A glutamine projects from a helix near the C-terminus of Helicobacter 2-amino-4-hydroxy-6-hydroxymethyldihydropteridine diphosphokinase, an enzyme of folate synthesis. It is a polar residue among largely hydrophobic neighbours, and the first and third helices of a 68-residue minibinder met over it in the starting design. The structures and binding effects described here, however plausible, were computed rather than measured.

The target sequence was: MRKLVLTRFFPYTTSSPKRLRNCFMLGIGGNLGDCLKRFESLFCKIIKDSRFVVLSTSPIYRNPAFGYVHQEDFWNATMQVSTNCGVVEVFRMIFYWERCFGRGRKREFKNAPRTLDVDLLWFNEMRLERRYLNLPHPQWSKRESVLIPLQYQNIL

The starting binder was: MLKGLTKYQAFAKIIASARKELSSNPTFEEEEKVRARVVKELFNAGYSEEEGNKQFDEWKRLAKILKQ

Predicted starting complex, target first:
Amino acid sequence: MRKLVLTRFFPYTTSSPKRLRNCFMLGIGGNLGDCLKRFESLFCKIIKDSRFVVLSTSPIYRNPAFGYVHQEDFWNATMQVSTNCGVVEVFRMIFYWERCFGRGRKREFKNAPRTLDVDLLWFNEMRLERRYLNLPHPQWSKRESVLIPLQYQNIL
Amino acid sequence: MLKGLTKYQAFAKIIASARKELSSNPTFEEEEKVRARVVKELFNAGYSEEEGNKQFDEWKRLAKILKQ
């Protein structure tokens, strides 16, 4: 049930690492529709944006859903990105990326399916506690949805 | 190489390296050798020995879950 899935860009390691001023790690998740294709599309959208350099990604982790019998499996991956953008701009881009793939739809019940969630796991060594943004993400080292894919990522 | 990496990047790299070192069915001796290295590397990256051991235990638990 739990397994790692390999796709064209998950895992990925750039052959030409370029370290800009800042580096951050994304946690990516979803359980509605074709999550594998959606993750691939997100990768392509980010790598086409000249403000970002994708250094590496993990393979995609499949985790079976519990509680709601008709709910899709959860799919998760991690992505290491370098940028000259500051943390506020990165946060705005995350919101934009989620909107591109349908995040923000209200659901009638707990654990409803989700199209795309993008979490900012860390940004450099920044420590930040704000209403809408906490860094490092408070659960990053406690979740199998992060720790499992992360150990298969070639961190640059 | 862990030079120039943040504390969090170092953690991720150390855990990934540990996975590559261990076989699918490691002996107790194999596990403990890797634990000692992981804890030492995490200590040098800014984690306490207690944190290092706790994280190795969590990694070990997750490795078993992934095999199920």

The mutation Q9V, in the binder's first helix, left computed binding essentially unchanged. Gln9 had only grazed the target's Cys23, Gln80, Trp122 and Ile155, and valine lay just as loosely against much the same patch. The starting design remained the running best.

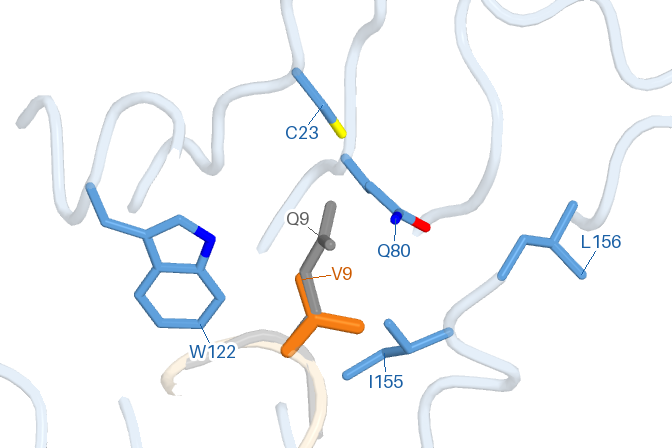
Q9V is shown near target Cys23, Gln80, Trp122, Ile155 and Leu156, with the old side chain in gray, the new one in orange and target residues in blue. Throughout, dashed lines are the polar contacts of just the one model drawn; the text counts only contacts that most of the models share.

T6S, in the loop leading into that helix, made no appreciable difference to predicted affinity. Thr6 had rested against the target's Asn124 and Glu125. Serine, which retains the hydroxyl but lacks the methyl group, kept only the Glu125 contact, while binder Gln9 settled against target Trp122. The mutation was not kept.

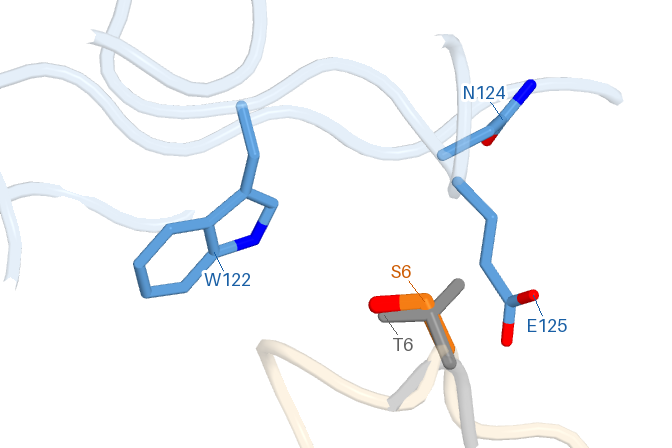
T6S is shown beside target Trp122, Asn124 and Glu125.

With W59F, in the third helix, the binder was predicted to bind much more tightly. Trp59 had donated a hydrogen bond to Gln151, the target's central glutamine, whereas phenylalanine simply lay against that residue. The smaller ring may have fitted this space well enough to outweigh the lost bond, since an interface hydrogen bond often merely replaces one to water. This variant became the running best.

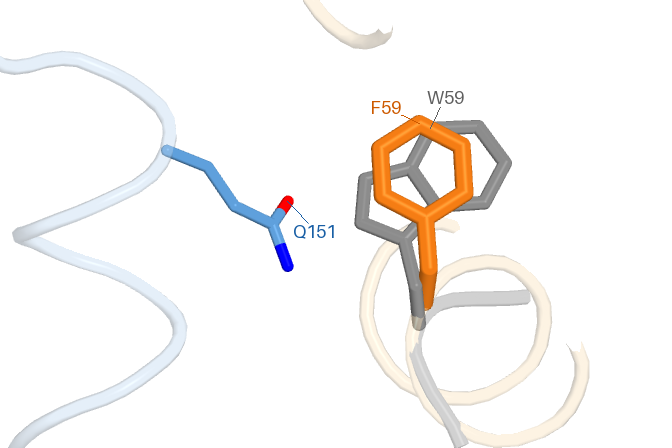
W59F is shown with target Gln151.

Computed binding went down sharply when L62V, in the third helix, was combined with Q68M at the C-terminus. Leu62 had reached the target's Glu144, Leu147 and Ile148, but the shorter valine reached only Ile148. Gln68 had scarcely met target Met1, and methionine found no lasting partner. Lost hydrophobic coverage at position 62 seems the likelier cause, although the mutations were not tested separately. Both were discarded.

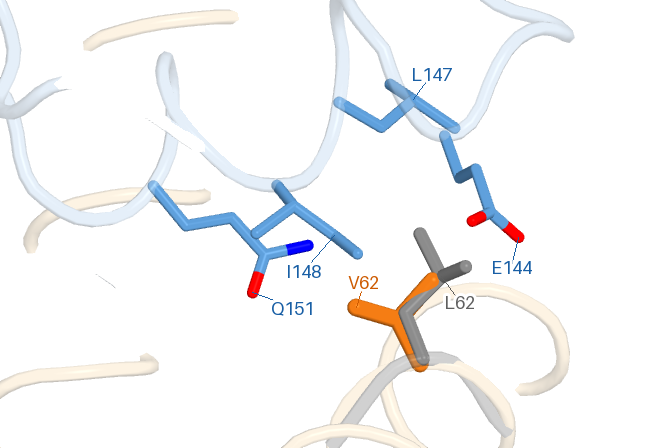
L62V is shown with target Glu144, Leu147, Ile148 and Gln151.

The predicted effect of R19K, in the first helix, was neutral. Like the binder's Arg19, lysine lay along the target's Gln151 and Tyr152, and it added a hydrogen bond to Tyr152. Either long, flexible, positively charged side chain apparently served, and the running best kept arginine.

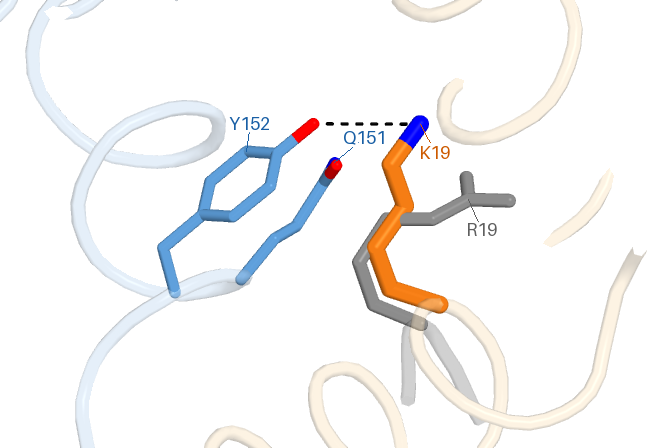
R19K is shown with target Gln151 and Tyr152.

Y8K, near the start of the first helix, gave a far poorer predicted binder. The ring of Tyr8 had nestled among the target's Trp122, Glu125, Pro136 and Trp140, of which lysine retained only Pro136 and Trp140. The binder also shifted: its Lys7 lost a backbone hydrogen bond to target Glu125, and its Thr6 and Ala12 parted from target Asn124 and Ile155, respectively. New hydrogen bonds from binder Gln9 and Lys20 did not make up the difference. A slender, charged chain was probably a poor substitute for a broad ring among tryptophans and proline, and tyrosine stayed.

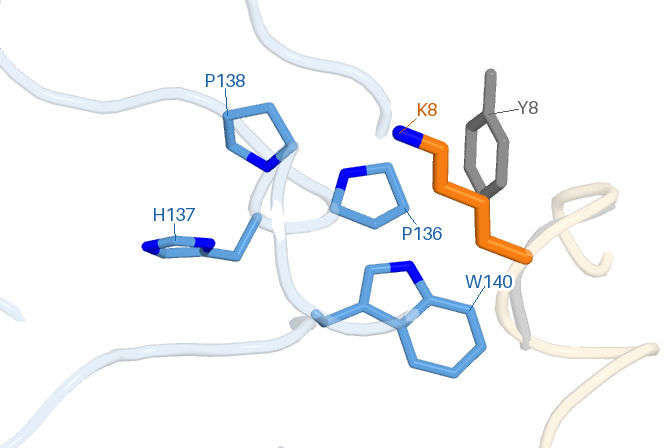
Y8K is shown with target Pro136, His137, Pro138 and Trp140, the old binder being superimposed on the new pose.

Predicted affinity increased with T6N. Where threonine had only leaned on the target's Asn124, asparagine formed a hydrogen bond to its backbone while staying against Glu125. The amide reaches farther than the hydroxyl of threonine or serine, which may explain why it helped where serine had not. T6N joined W59F in the running best.

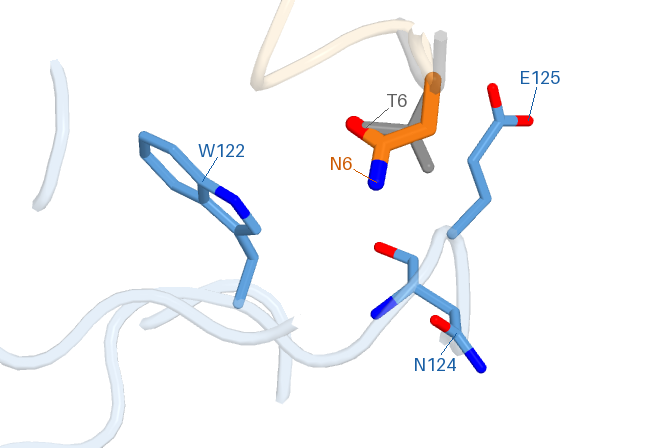
T6N is shown beside target Trp122, Asn124 and Glu125.

I15T, midway along the first helix, had a strongly negative predicted effect. Ile15 had pressed against target Gln151, which the smaller, more polar threonine hardly reached. A hydrogen bond from binder Gln55 to the backbone of target Ser141 also disappeared, suggesting that reduced bulk here disturbed the seating of the third helix as well. The variant was set aside.

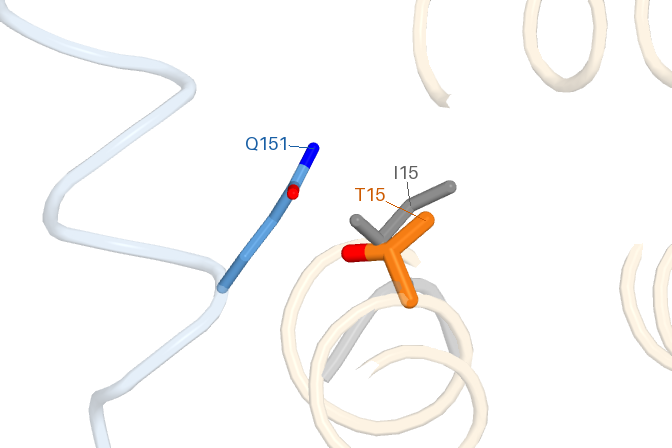
I15T is shown with target Gln151.

Q9E and I15L, made together in the first helix, produced a better predicted binder. Unlike the loosely placed glutamine, Glu9 formed a salt bridge with the target's Arg19, accepted a hydrogen bond from its Gln80 and lay against its Trp122 and Ile155. Leu15 had less contact with target Gln151 than isoleucine had. The new charge pairing is therefore an attractive explanation, but neither mutation was tested alone, so the gain belongs to the pair. Both were carried forward.

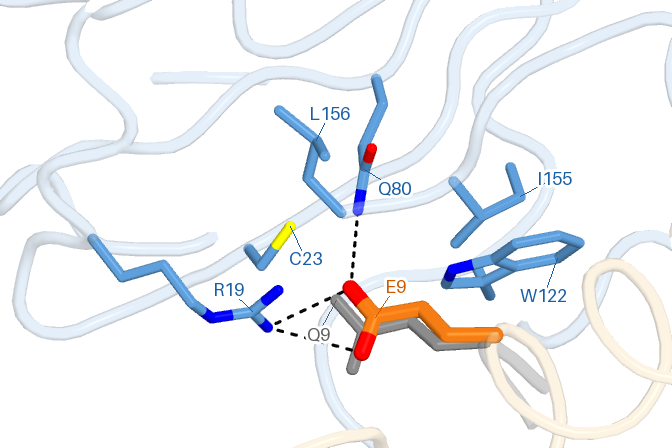
Q9E is shown among target Arg19, Cys23, Gln80, Trp122, Ile155 and Leu156.

The variant carrying L66Y, at the end of the third helix, was predicted to bind much more weakly. Leu66 had been tucked among the target's Arg2, Lys3, Tyr61, Ile148 and Tyr152. Tyrosine left these for target Leu4 and Leu6, and binder Gln55 lost its bond to the backbone of target Ser141. The longer, rigid side chain probably could not fit the space that leucine occupied and displaced the binder. Leucine was retained.

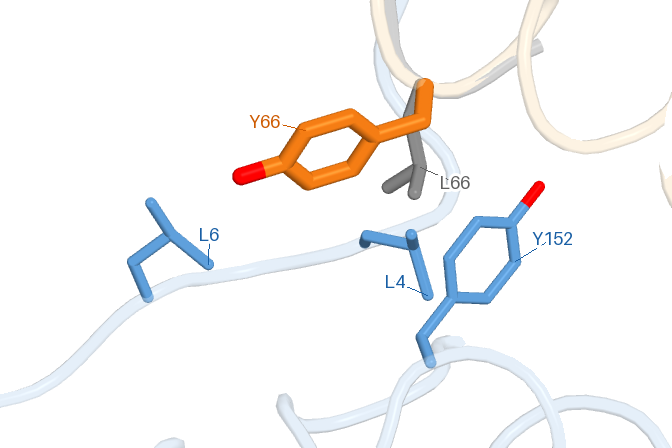
L66Y is shown with target Leu4, Leu6 and Tyr152, the old binder being superimposed on the new pose.

Computed binding held steady with Q68L. Both glutamine and leucine merely brushed the target's Met1 from the binder's tail, so the added hydrophobic surface presumably had little to bury itself against. The running best did not change.

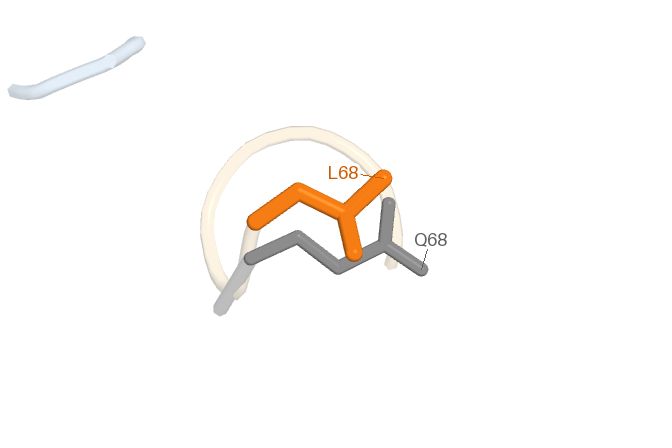
Q68L is shown with no target residue close enough to be drawn.

Q68A had no clear effect on predicted affinity. Alanine was similarly peripheral to target Met1, and a new contact between binder Ile65 and target Glu144 brought no evident benefit. The terminal side chain appeared dispensable, and the mutation was not adopted.

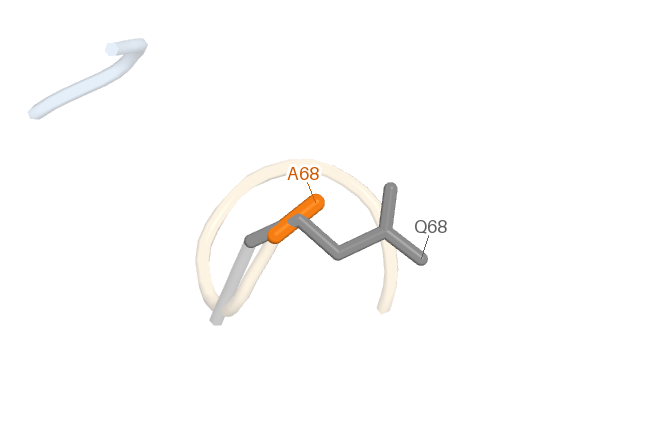
Q68A is shown without target residues, none lying near enough to be drawn.

With R19W, predicted affinity decreased greatly. Tryptophan still lay against the target's Gln151 and Tyr152, but exchanged the arginine's hydrogen bond to Gln151 for one to Tyr152. Farther along the helix, binder Phe11 lost target Leu147 and binder Ala12 lost target Leu150 and Ile155, although Phe11 gained target Ser141 and binder Ala16 made a backbone hydrogen bond to target Gln151. The bulky ring may have levered the helix off its hydrophobic footing in a way that flexible arginine and lysine did not. The variant was dropped.

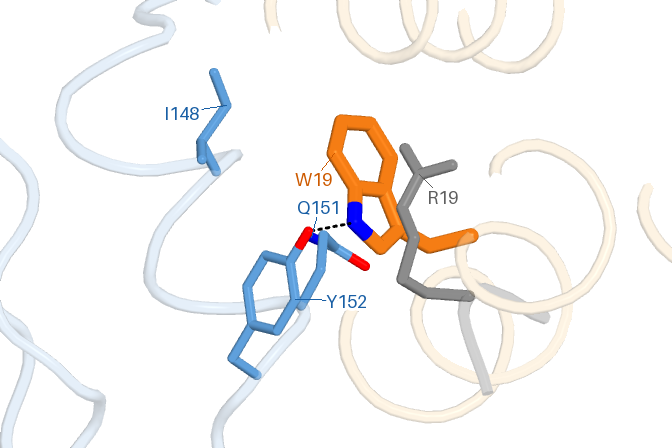
R19W is shown with target Ile148, Gln151 and Tyr152.

Pairing L5Y, in the N-terminal loop, with L15H gave a comparable predicted binder. Tyr5 came to rest on target Leu156, which leucine had only skimmed, while His15 remained as marginal to target Gln151 as Leu15 had been. Binder Glu9 lost its hydrogen bond to target Gln80. Small gains and losses may have cancelled, and neither mutation was kept.

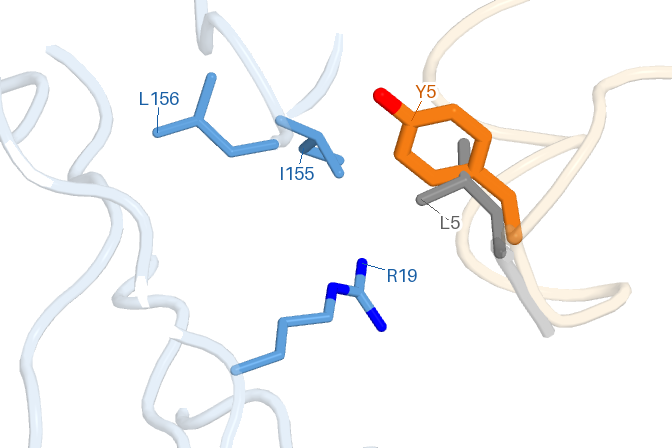
L5Y is shown near target Arg19, Ile155 and Leu156.

L5M left computed binding about where it was. Methionine made fuller contact with the target's Ile155 and Leu156 than leucine had, and the contacts do not explain why this brought no gain. Leu5 stayed in the running best.

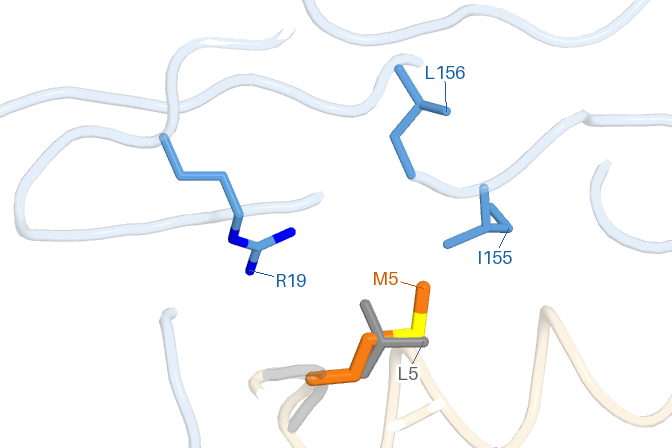
L5M is shown near target Arg19, Ile155 and Leu156.

The predicted effect of A12I, in the first helix, was negative. Isoleucine preserved the alanine's contacts with target Leu150 and Ile155 and also reached Trp140, and binder Leu15 drew closer to target Gln151. However, binder Phe11 left target Leu147, binder Asn6 left target Asn124, and the hydrogen bond from binder Arg19 moved from the side chain of Gln151 to its backbone. The branched residue probably acted as a wedge where the helix already lay close to the target, and alanine was kept.

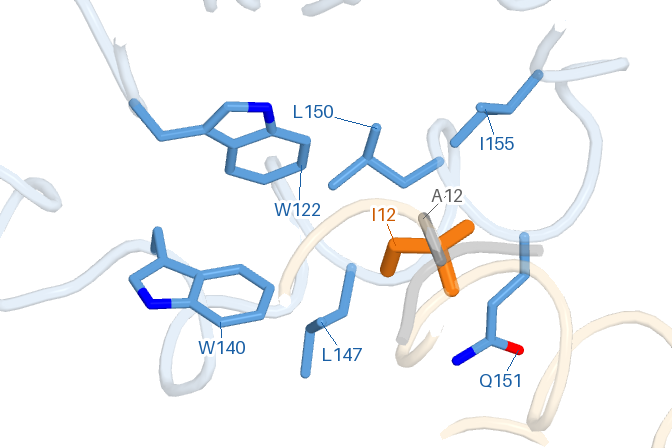
A12I is shown among target Trp122, Trp140, Leu147, Leu150, Gln151 and Ile155.

The best design overall carried T6N, Q9E, I15L and W59F. Its interface was modelled with confidence, and it was predicted to bind far more tightly than the starting binder.

Its sequence was: MLKGLNKYEAFAKILASARKELSSNPTFEEEEKVRARVVKELFNAGYSEEEGNKQFDEFKRLAKILKQ

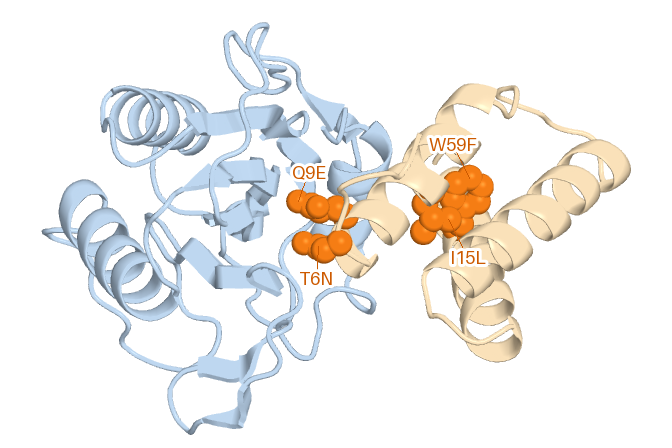
The final complex is shown with the target in pale blue, the binder in pale orange and the side chains that differ from the start as orange spheres.

Against this target, the predictions favored two closely fitted helices. On the first, they favored an aromatic ring at position 8 among target Trp122, Pro136 and Trp140, a small residue at 12, and flexible arginine or lysine at 19, with Phe11 left seated on target Leu147. Glutamate at 9, facing target Arg19 and Gln80, was favored in company with leucine at 15, a position that seemed to need more bulk than threonine offered. In the preceding loop, asparagine was preferred at 6. On the third helix, the predictions favored phenylalanine at 59 against target Gln151 and leucines at 62 and 66 around target Ile148, although the evidence for 62 came from a double mutation. Positions 5 and 68 offered little. The predictions argued against replacing the ring at 8 with lysine, shortening 15 or 62, and enlarging 12, 19 or 66, where new contacts came at the expense of existing ones.